A proline in a target loop, flanked by a second proline and an aspartate, stood out at this site: three side chains of the starting binder rested on it. The target was a DUF5666 domain-containing protein from Phycisphaerales, and the binder was a 77-residue helical miniprotein. Every structure and verdict here came from prediction, not from measurement.

Target sequence: MLKTITIAMTTSTLLMLSGCSESSSSPQAQAPSNENTTETTPYAWVLTSAPAGDVSITEAKANAKEGDQIVIRGRIGGRHEPISADSPVFTIVDLGLEYCGQTTDDQCGTPWDYCCETPSTIASNSATVQVQGDEIDLTGAGLKPLDEVVLIGTVGPRPDEQVLTIRATGVYPVGG

Starting binder, the first parent sequence: SRERRERRREERREYYRREMERIMDRIMEMDMSDDSEEYMFLYLYYLYGEDNPEYLYELFRSYGAPRLIYYYRKYVR

Predicted starting complex, target first:
């Protein structure tokens, strides 16, 4: 399995201390960490490591309140097109609910929409995510149906316990 | 079995309609900001209304929800 270990690992954290003398203050020891800085993703909202402290979708539904900052884990899916074209919106499903075809009995041709499950089961295990920012390109960032993600953001309004919306400021695709 | 698949599909559509109505009842009891209504529009549309957007639009009209209508026009087509 190819990790997106893009050299991203950060070769540079300590480096900002070197290089120092000729330039102004910016490219000194810390600045020329080209080897590290090139590891950032092309999108500021795509994270290179998982935020700590994630909860499941069903835990979040039981406990989260509008306005909470939250770290949440799920799998992209739960509707026919779980990632919308030209939109910063995608849906995620609790990992405790197996997608169609994770076992051998499924007759669903679109496993990411969880068509093997009842609609009430899908709804109780699903959340809607809107990535914050201008010109968000979800598929260009590499997100695909069935990807596992960890995201950080703010909980939106909750008319009742079934409704969970998240305005995400960062998304980490697990195992990318 | 084709008949069975059609029954399940209609059951799903009926479930979605009931959920949209239930959530609209709750929304109308809340005093929500414009930003909060955008979140609620996105939830309703992408989870329940995408396959039948005309129903969702008429629901917004019947409840008298002009900000949700604004977001419908912004995001749908």
């Amino acid at each position: 399995m190819l990790k997106t270990i893009t050299i991203a690992m950060t070769t540079s954290t300590l480096l900002m201390l070197s290089g120092c003398s000729e330039s102004s203050s910016s490219p000194q020891a810390q600045a020329p960490s080209n080897e590290n800085t090139t590891e950032t993703t092309p999108y500021a909202w795509v994270l290179t490591s998982a935020p700590a402290g994630d909860v499941s979708i069903t835990e979040a539904k039981a406990n989260a309140k509008e306005g909470d900052q939250i770290v949440i884990r799920g799998r992209i899916g739960g509707r026919h097109e779980p990632i919308s074209a030209d939109s910063p919106v995608f849906t995620i499903v609790d990992l405790g609910l197996e997608y169609c075809g994770q076992t051998t009995d499924d007759q669903c041709g679109t496993p990411w929409d969880y068509c093997c499950e009842t609609p009430s089961t899908i709804a109780s295990n699903s959340a809607t995510v809107q990535v914050q920012g201008d010109e968000i390109d979800l598929t260009g960032a590499g997100l695909k149906p069935l990807d596992e993600v960890v995201l950080i953001g703010t909980v939106g309004p909750r008319p009742d316990e079934q409704v969970l919306t998240i305005r995400a400021t960062g998304v980490y695709p697990v195992g990318g | 079995s084709r008949e069975r698949r059609e029954r399940r599909r209609e059951e799903r559509r009926e479930y979605y309609r009931r959920e949209m109505e239930r959530i609209m009842d709750r929304i109308m009891e809340m005093d929500m900001s414009d930003d909060s209504e955008e979140y609620m529009f996105l939830y309703l549309y992408y989870l329940y209304g995408e396959d039948n957007p005309e129903y969702l639009y008429e629901l917004f009209r019947s409840y008298g929800a002009p900000r949700l209508i604004y977001y419908y026009r912004k995001y749908v087509r």

## Design 1: R26K/Y46I

Binder R26, in helix 1, lay against that proline, target P159, and hydrogen-bonded to its backbone. Binder Y46, in helix 2, touched target R79, S84 and V89 and hydrogen-bonded to S87. The R26K/Y46I variant was predicted to bind about as well as the parent sequence, which was kept.

The lysine still met target P159, while the isoleucine retained target V89 and a backbone hydrogen bond to R79. The two lost side-chain hydrogen bonds therefore seemed dispensable, although a new one from binder Y39 to target Q132 may have compensated.

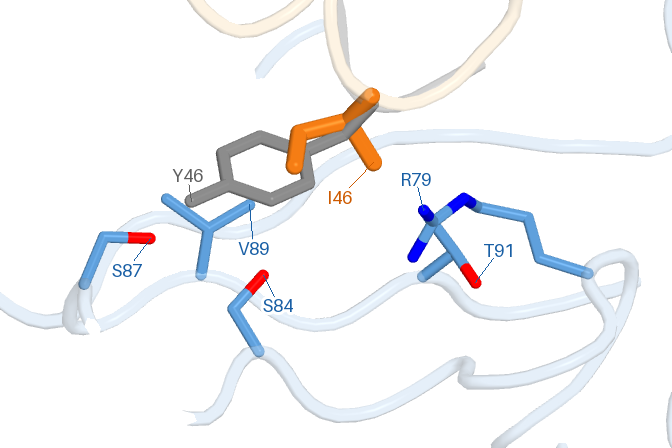
Y46I, with the old side chain gray, the new one orange, and target R79, S84, S87, V89 and T91 blue. Throughout, dashed lines are the polar contacts of just the one model drawn; the text counts only contacts that most of the models share.

## Design 2: M30D/Y39N

Binder loop residue M30 touched target P159, and Y39 in helix 2 covered target G156, P157 and R167. Scored the M30D/Y39N variant; predicted verdict inconsequential, so neither change was retained.

The aspartate only grazed target P159, which binder M32 now reached. The asparagine met target P157 and hydrogen-bonded to T165, perhaps offsetting the loss of the ring.

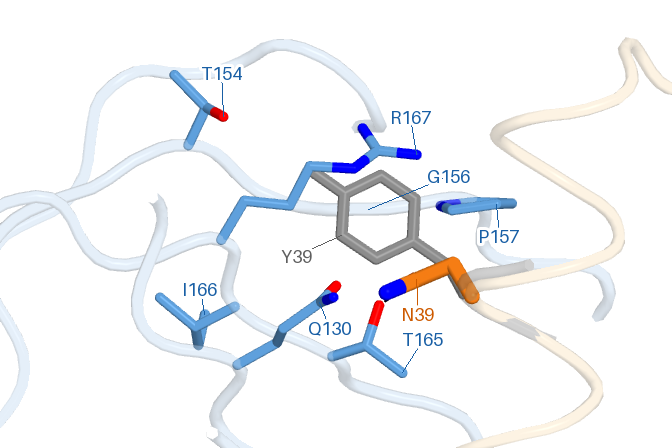
Y39N with target Q130, G156, P157, T165 and R167.

## Design 3: M30V/S36D

Binder M30 rested on target P159, while S36 in helix 2 touched target P157 and hydrogen-bonded to E66. Here M30V/S36D kept predicted binding steady, and the parent sequence stood.

The valine found no lasting contact, and binder M32 again filled in at target P159. The aspartate stayed on target P157, close to the like charge of E66. Any repulsion appeared tolerable.

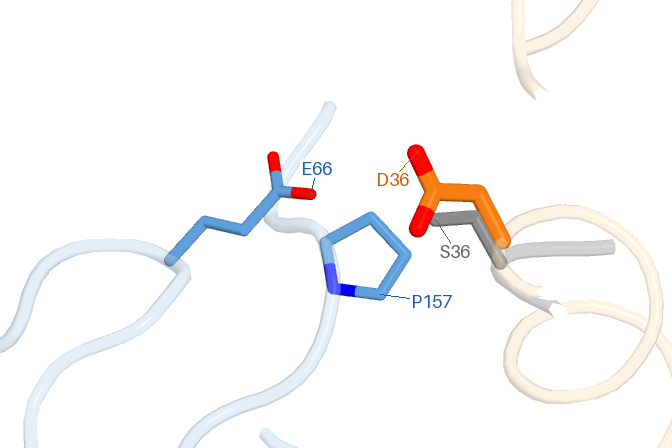
S36D beside target E66 and P157.

## Design 4: Y39D/Y43H

Both changes fell in binder helix 2, where Y39 covered target G156, P157 and R167, and Y43 lay across target T128, V163 and T165. The Y39D/Y43H variant was expected to bind more avidly than the parent sequence and replaced it.

The aspartate formed a salt bridge with target R167 and still touched P157. The histidine kept all three of the tyrosine's partners and added a hydrogen bond to target T128, while binder L47 gained target S126. Smaller polar side chains probably matched the charge and hydroxyl groups on these strands, but neither change was tested alone.

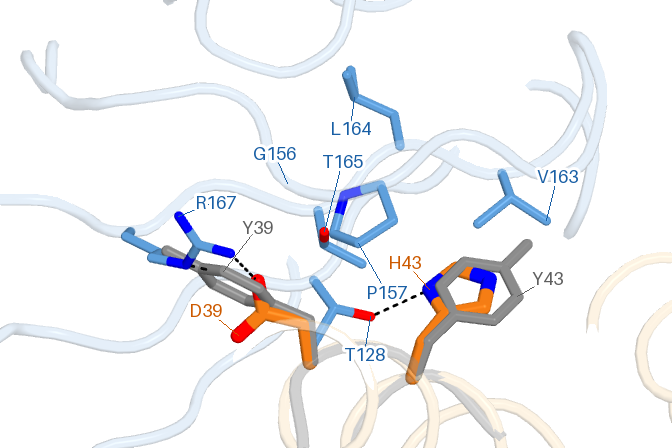
Y39D/Y43H with target T128, P157, V163, T165 and R167.

## Design 5: E19A/L47M

Binder E19 in helix 1 only brushed target Q162, and L47 in helix 2 sat on target T91 and S126. Scored the E19A/L47M variant; computed verdict inconsequential, and it was set aside.

The alanine had no stable partner. The methionine kept both contacts and reached target A127, but binder Y48 lost target A123, possibly an even trade.

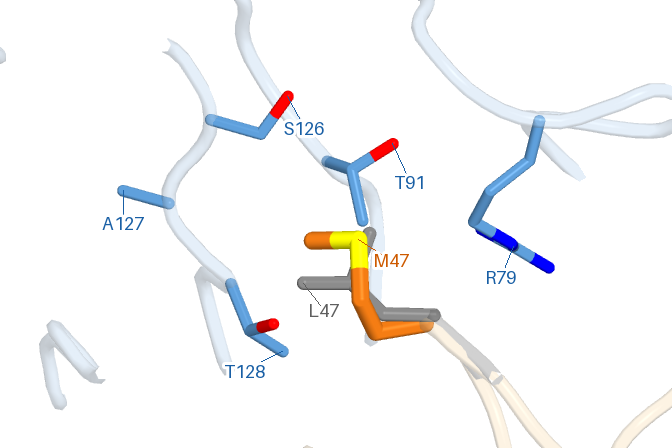
L47M near target T91, S126 and A127.

## Design 6: R12F/R26P

In binder helix 1, R12 leaned on target P119 and R26 on target P159. Here R12F/R26P left modelled binding about level, with no update to the parent sequence.

The phenylalanine covered target P119 and I122, and the new proline stayed on P159. Binder I27 and M30 picked up target P159 and R158, respectively. Extra packing may have balanced the strain that proline usually brings to a helix.

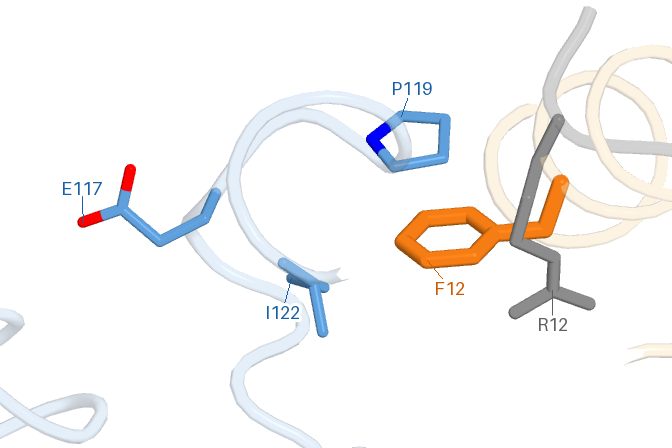
R12F with target E117, P119 and I122.

## Design 7: Y15T/M30W

Binder Y15 in helix 1 spanned target P119, S120 and A123, and binder M30 touched target P159. The Y15T/M30W variant was predicted to bind far less avidly than the parent sequence and was dropped.

Neither new residue held a contact, and the binder sat differently on the target. Since position 30 had tolerated aspartate and valine, losing the tyrosine ring was the likelier cause, though the bulk of tryptophan could also have mattered.

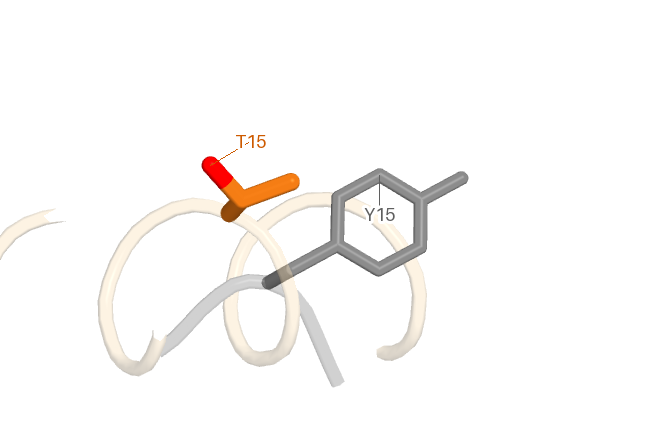
Y15T, with the old binder laid onto the new pose and no target residue near enough to draw.

## Design 8: R26M/H43S

Binder R26 touched target P159, while binder H43 lay over target T128, V163 and T165, hydrogen-bonding to the first. Scored the R26M/H43S variant; predicted verdict strongly detrimental, and the parent sequence remained.

The methionine met target P159 and D160. The serine hydrogen-bonded to target Q130 and T165 but gave up T128 and V163, and binder M40, Y46 and L47 each lost a packing contact. Position 26 had accepted even proline, so the missing ring at 43 probably loosened helix 2.

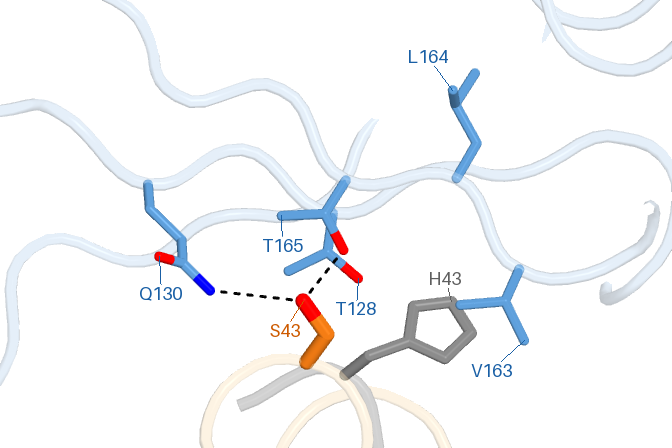
H43S with target T128, Q130, V163 and T165.

## Design 9: R26V/S36L

Binder R26 rested on target P159, and binder S36 touched target P157 and hydrogen-bonded to E66. Here R26V/S36L lowered predicted binding and was discarded.

Both replacements kept their proline contacts, but leucine could not bond to target E66. Binder H43 also lost its hydrogen bond to target T128, and binder I23 and D39 lost packing. S36D had given up the serine's bond without evident cost, so a greasy residue at 36 or a β-branched one at 26 may have disturbed the wider fit.

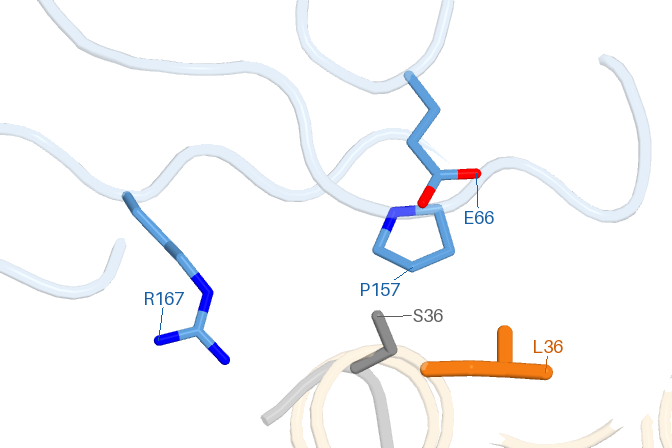
S36L beside target E66, P157 and R167.

## Design 10: D35N/S36E

In binder helix 2, D35 barely reached target R167, and S36 contacted target E66 and P157. The D35N/S36E variant was expected to bind about as well as the parent sequence and was not adopted.

Binder N35 made a backbone hydrogen bond to target R167. The glutamate stayed on target P157 near E66, again suggesting that this position tolerated polar residues even beside a like charge.

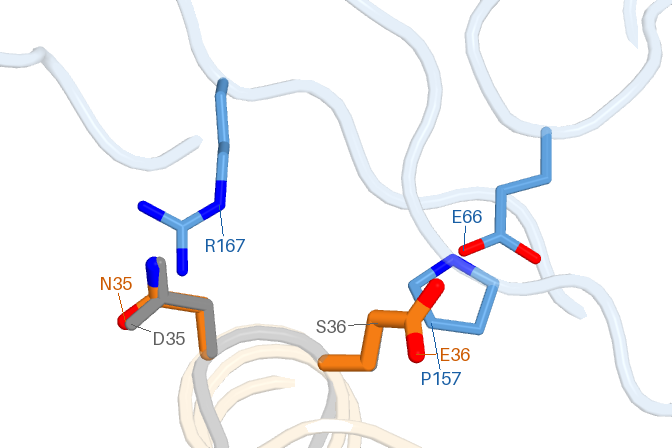
D35N/S36E with target E66, P157 and R167.

## Design 11: R26L/D39L

Binder R26 lay on target P159, while binder D39 touched target P157 and formed the salt bridge with R167. Scored the R26L/D39L variant; predicted verdict beneficial. It became the parent sequence.

Binder L26 covered target P159 and D160, and binder L39 settled on target Q130, T165 and R167. Binder I27 and M32 gained target P159 and P157, respectively, and binder S36 moved its hydrogen bond from target E66 to R167. Broader nonpolar packing apparently outweighed the salt bridge, although the two leucines' contributions could not be separated.

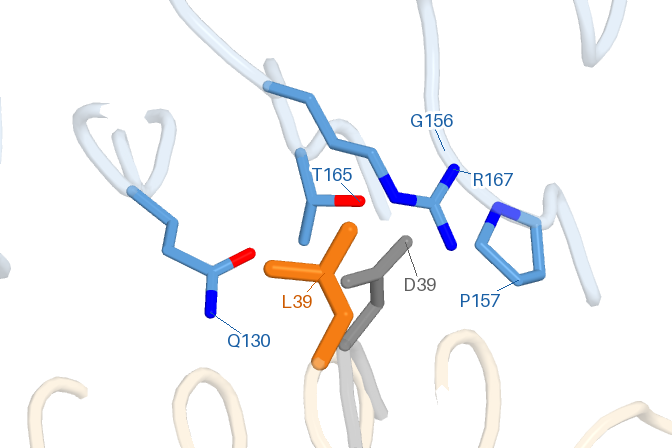
D39L with target Q130, P157, T165 and R167.

## Design 12: L26I/L47I

Binder L26 touched target P159 and D160, and binder L47 touched target S126. Here L26I/L47I lowered computed binding, so both leucines stayed.

Binder I26 kept the same partners. Binder I47 exchanged target S126 for T91 and made a backbone hydrogen bond to R79, while binder Y46 gained one to target S84. These contacts did not explain the decline; the lower helix preference of β-branched residues was one possibility.

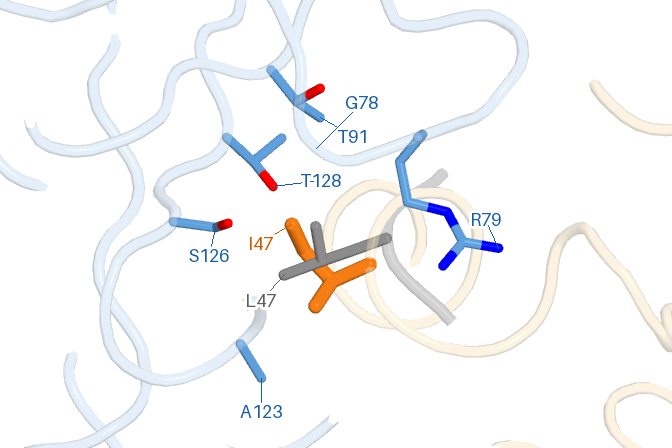
L47I near target R79, T91 and S126.

## Design 13: M32L/Y55F

Binder loop residue M32 rested on target P157, whereas Y55 in helix 3 had no lasting target contact. The M32L/Y55F variant was predicted to bind about as well as the parent sequence, which carried on unchanged.

The leucine still met target P157, and the phenylalanine remained off the interface. Either nonpolar side chain seemed adequate against that proline.

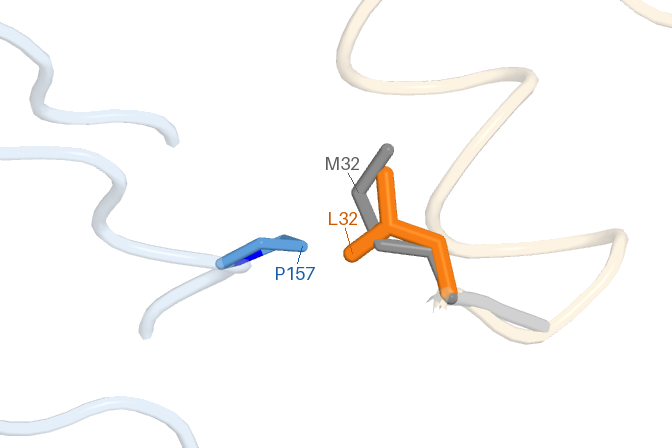
M32L beside target P157.

## Design 14: E3R/R73K

Neither binder E3 in helix 1 nor R73 in helix 4 consistently touched the target. Here E3R/R73K kept predicted binding steady and was not carried forward.

The replacements also made no stable contact, which probably accounted for the result. Binder E50 no longer sat near the like charge of target E81, with no evident benefit.

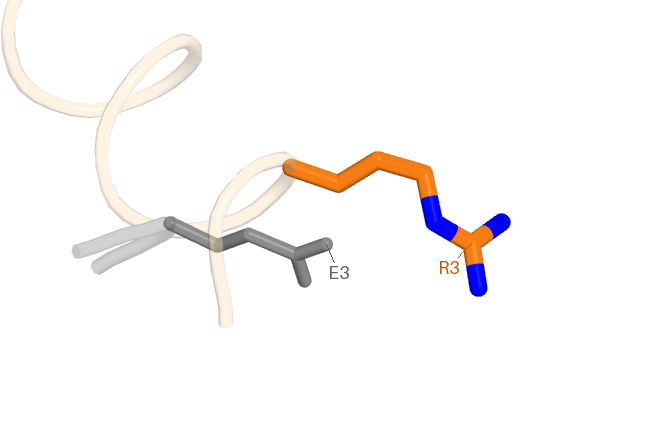
E3R, with the old binder laid onto the new pose and no target residue within drawing range.

## Design 15: R12V/M40R

Binder R12 touched target P119 and hydrogen-bonded to the backbone of D113. Binder M40, in helix 2, nestled among target P157, P159, V163 and T165. The R12V/M40R variant was expected to bind far less avidly than the parent sequence and was rejected.

The binder shifted to another pose, the valine held no contact, and the arginine reached only target P159. Placing a charge in a largely nonpolar patch was the likely cause, since position 12 had tolerated phenylalanine, but the shorter valine may have contributed.

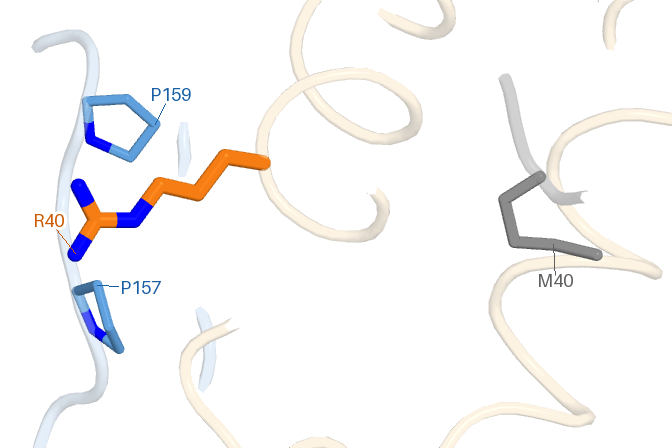
M40R with target P157 and P159, the old binder laid onto the new pose.

## Final design and target preferences

Design 11 was the best overall, with predicted binding far better than the start. It carried R26L/Y39L/Y43H, position 39 having passed through aspartate.

Final binder: SRERRERRREERREYYRREMERIMDLIMEMDMSDDSEELMFLHLYYLYGEDNPEYLYELFRSYGAPRLIYYYRKYVR

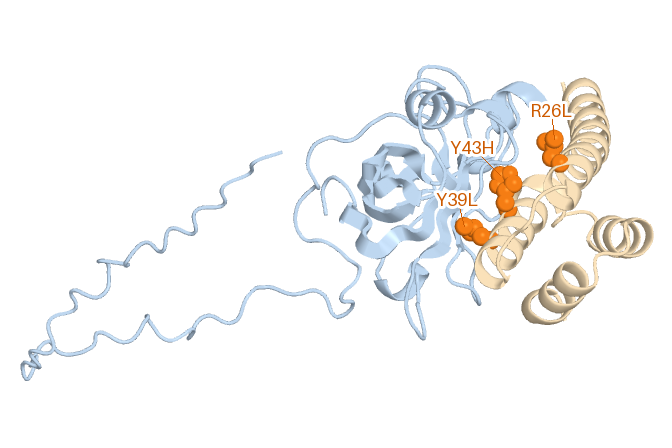
The final complex, with the target pale blue, the binder pale orange and the side chains that differ from the start as orange spheres.

The predictions favored nonpolar cover for the target's P157, P159 and V163 loop, supplied by binder I23, L26, I27, M32 and M40. Against the target strands, they favored leucine at binder 39 and 47, and at 43 a histidine ring that both packed and hydrogen-bonded to target T128. At target P119, they favored tyrosine at binder 15 and a large side chain at 12. Binder 36 accepted several polar residues, and 46 accepted isoleucine.

The changes to avoid, each inferred from a paired change, were small side chains at binder 15 or 43, a charge at 40, leucine at 36, β-branched residues at 26 or 47, and possibly tryptophan at 30.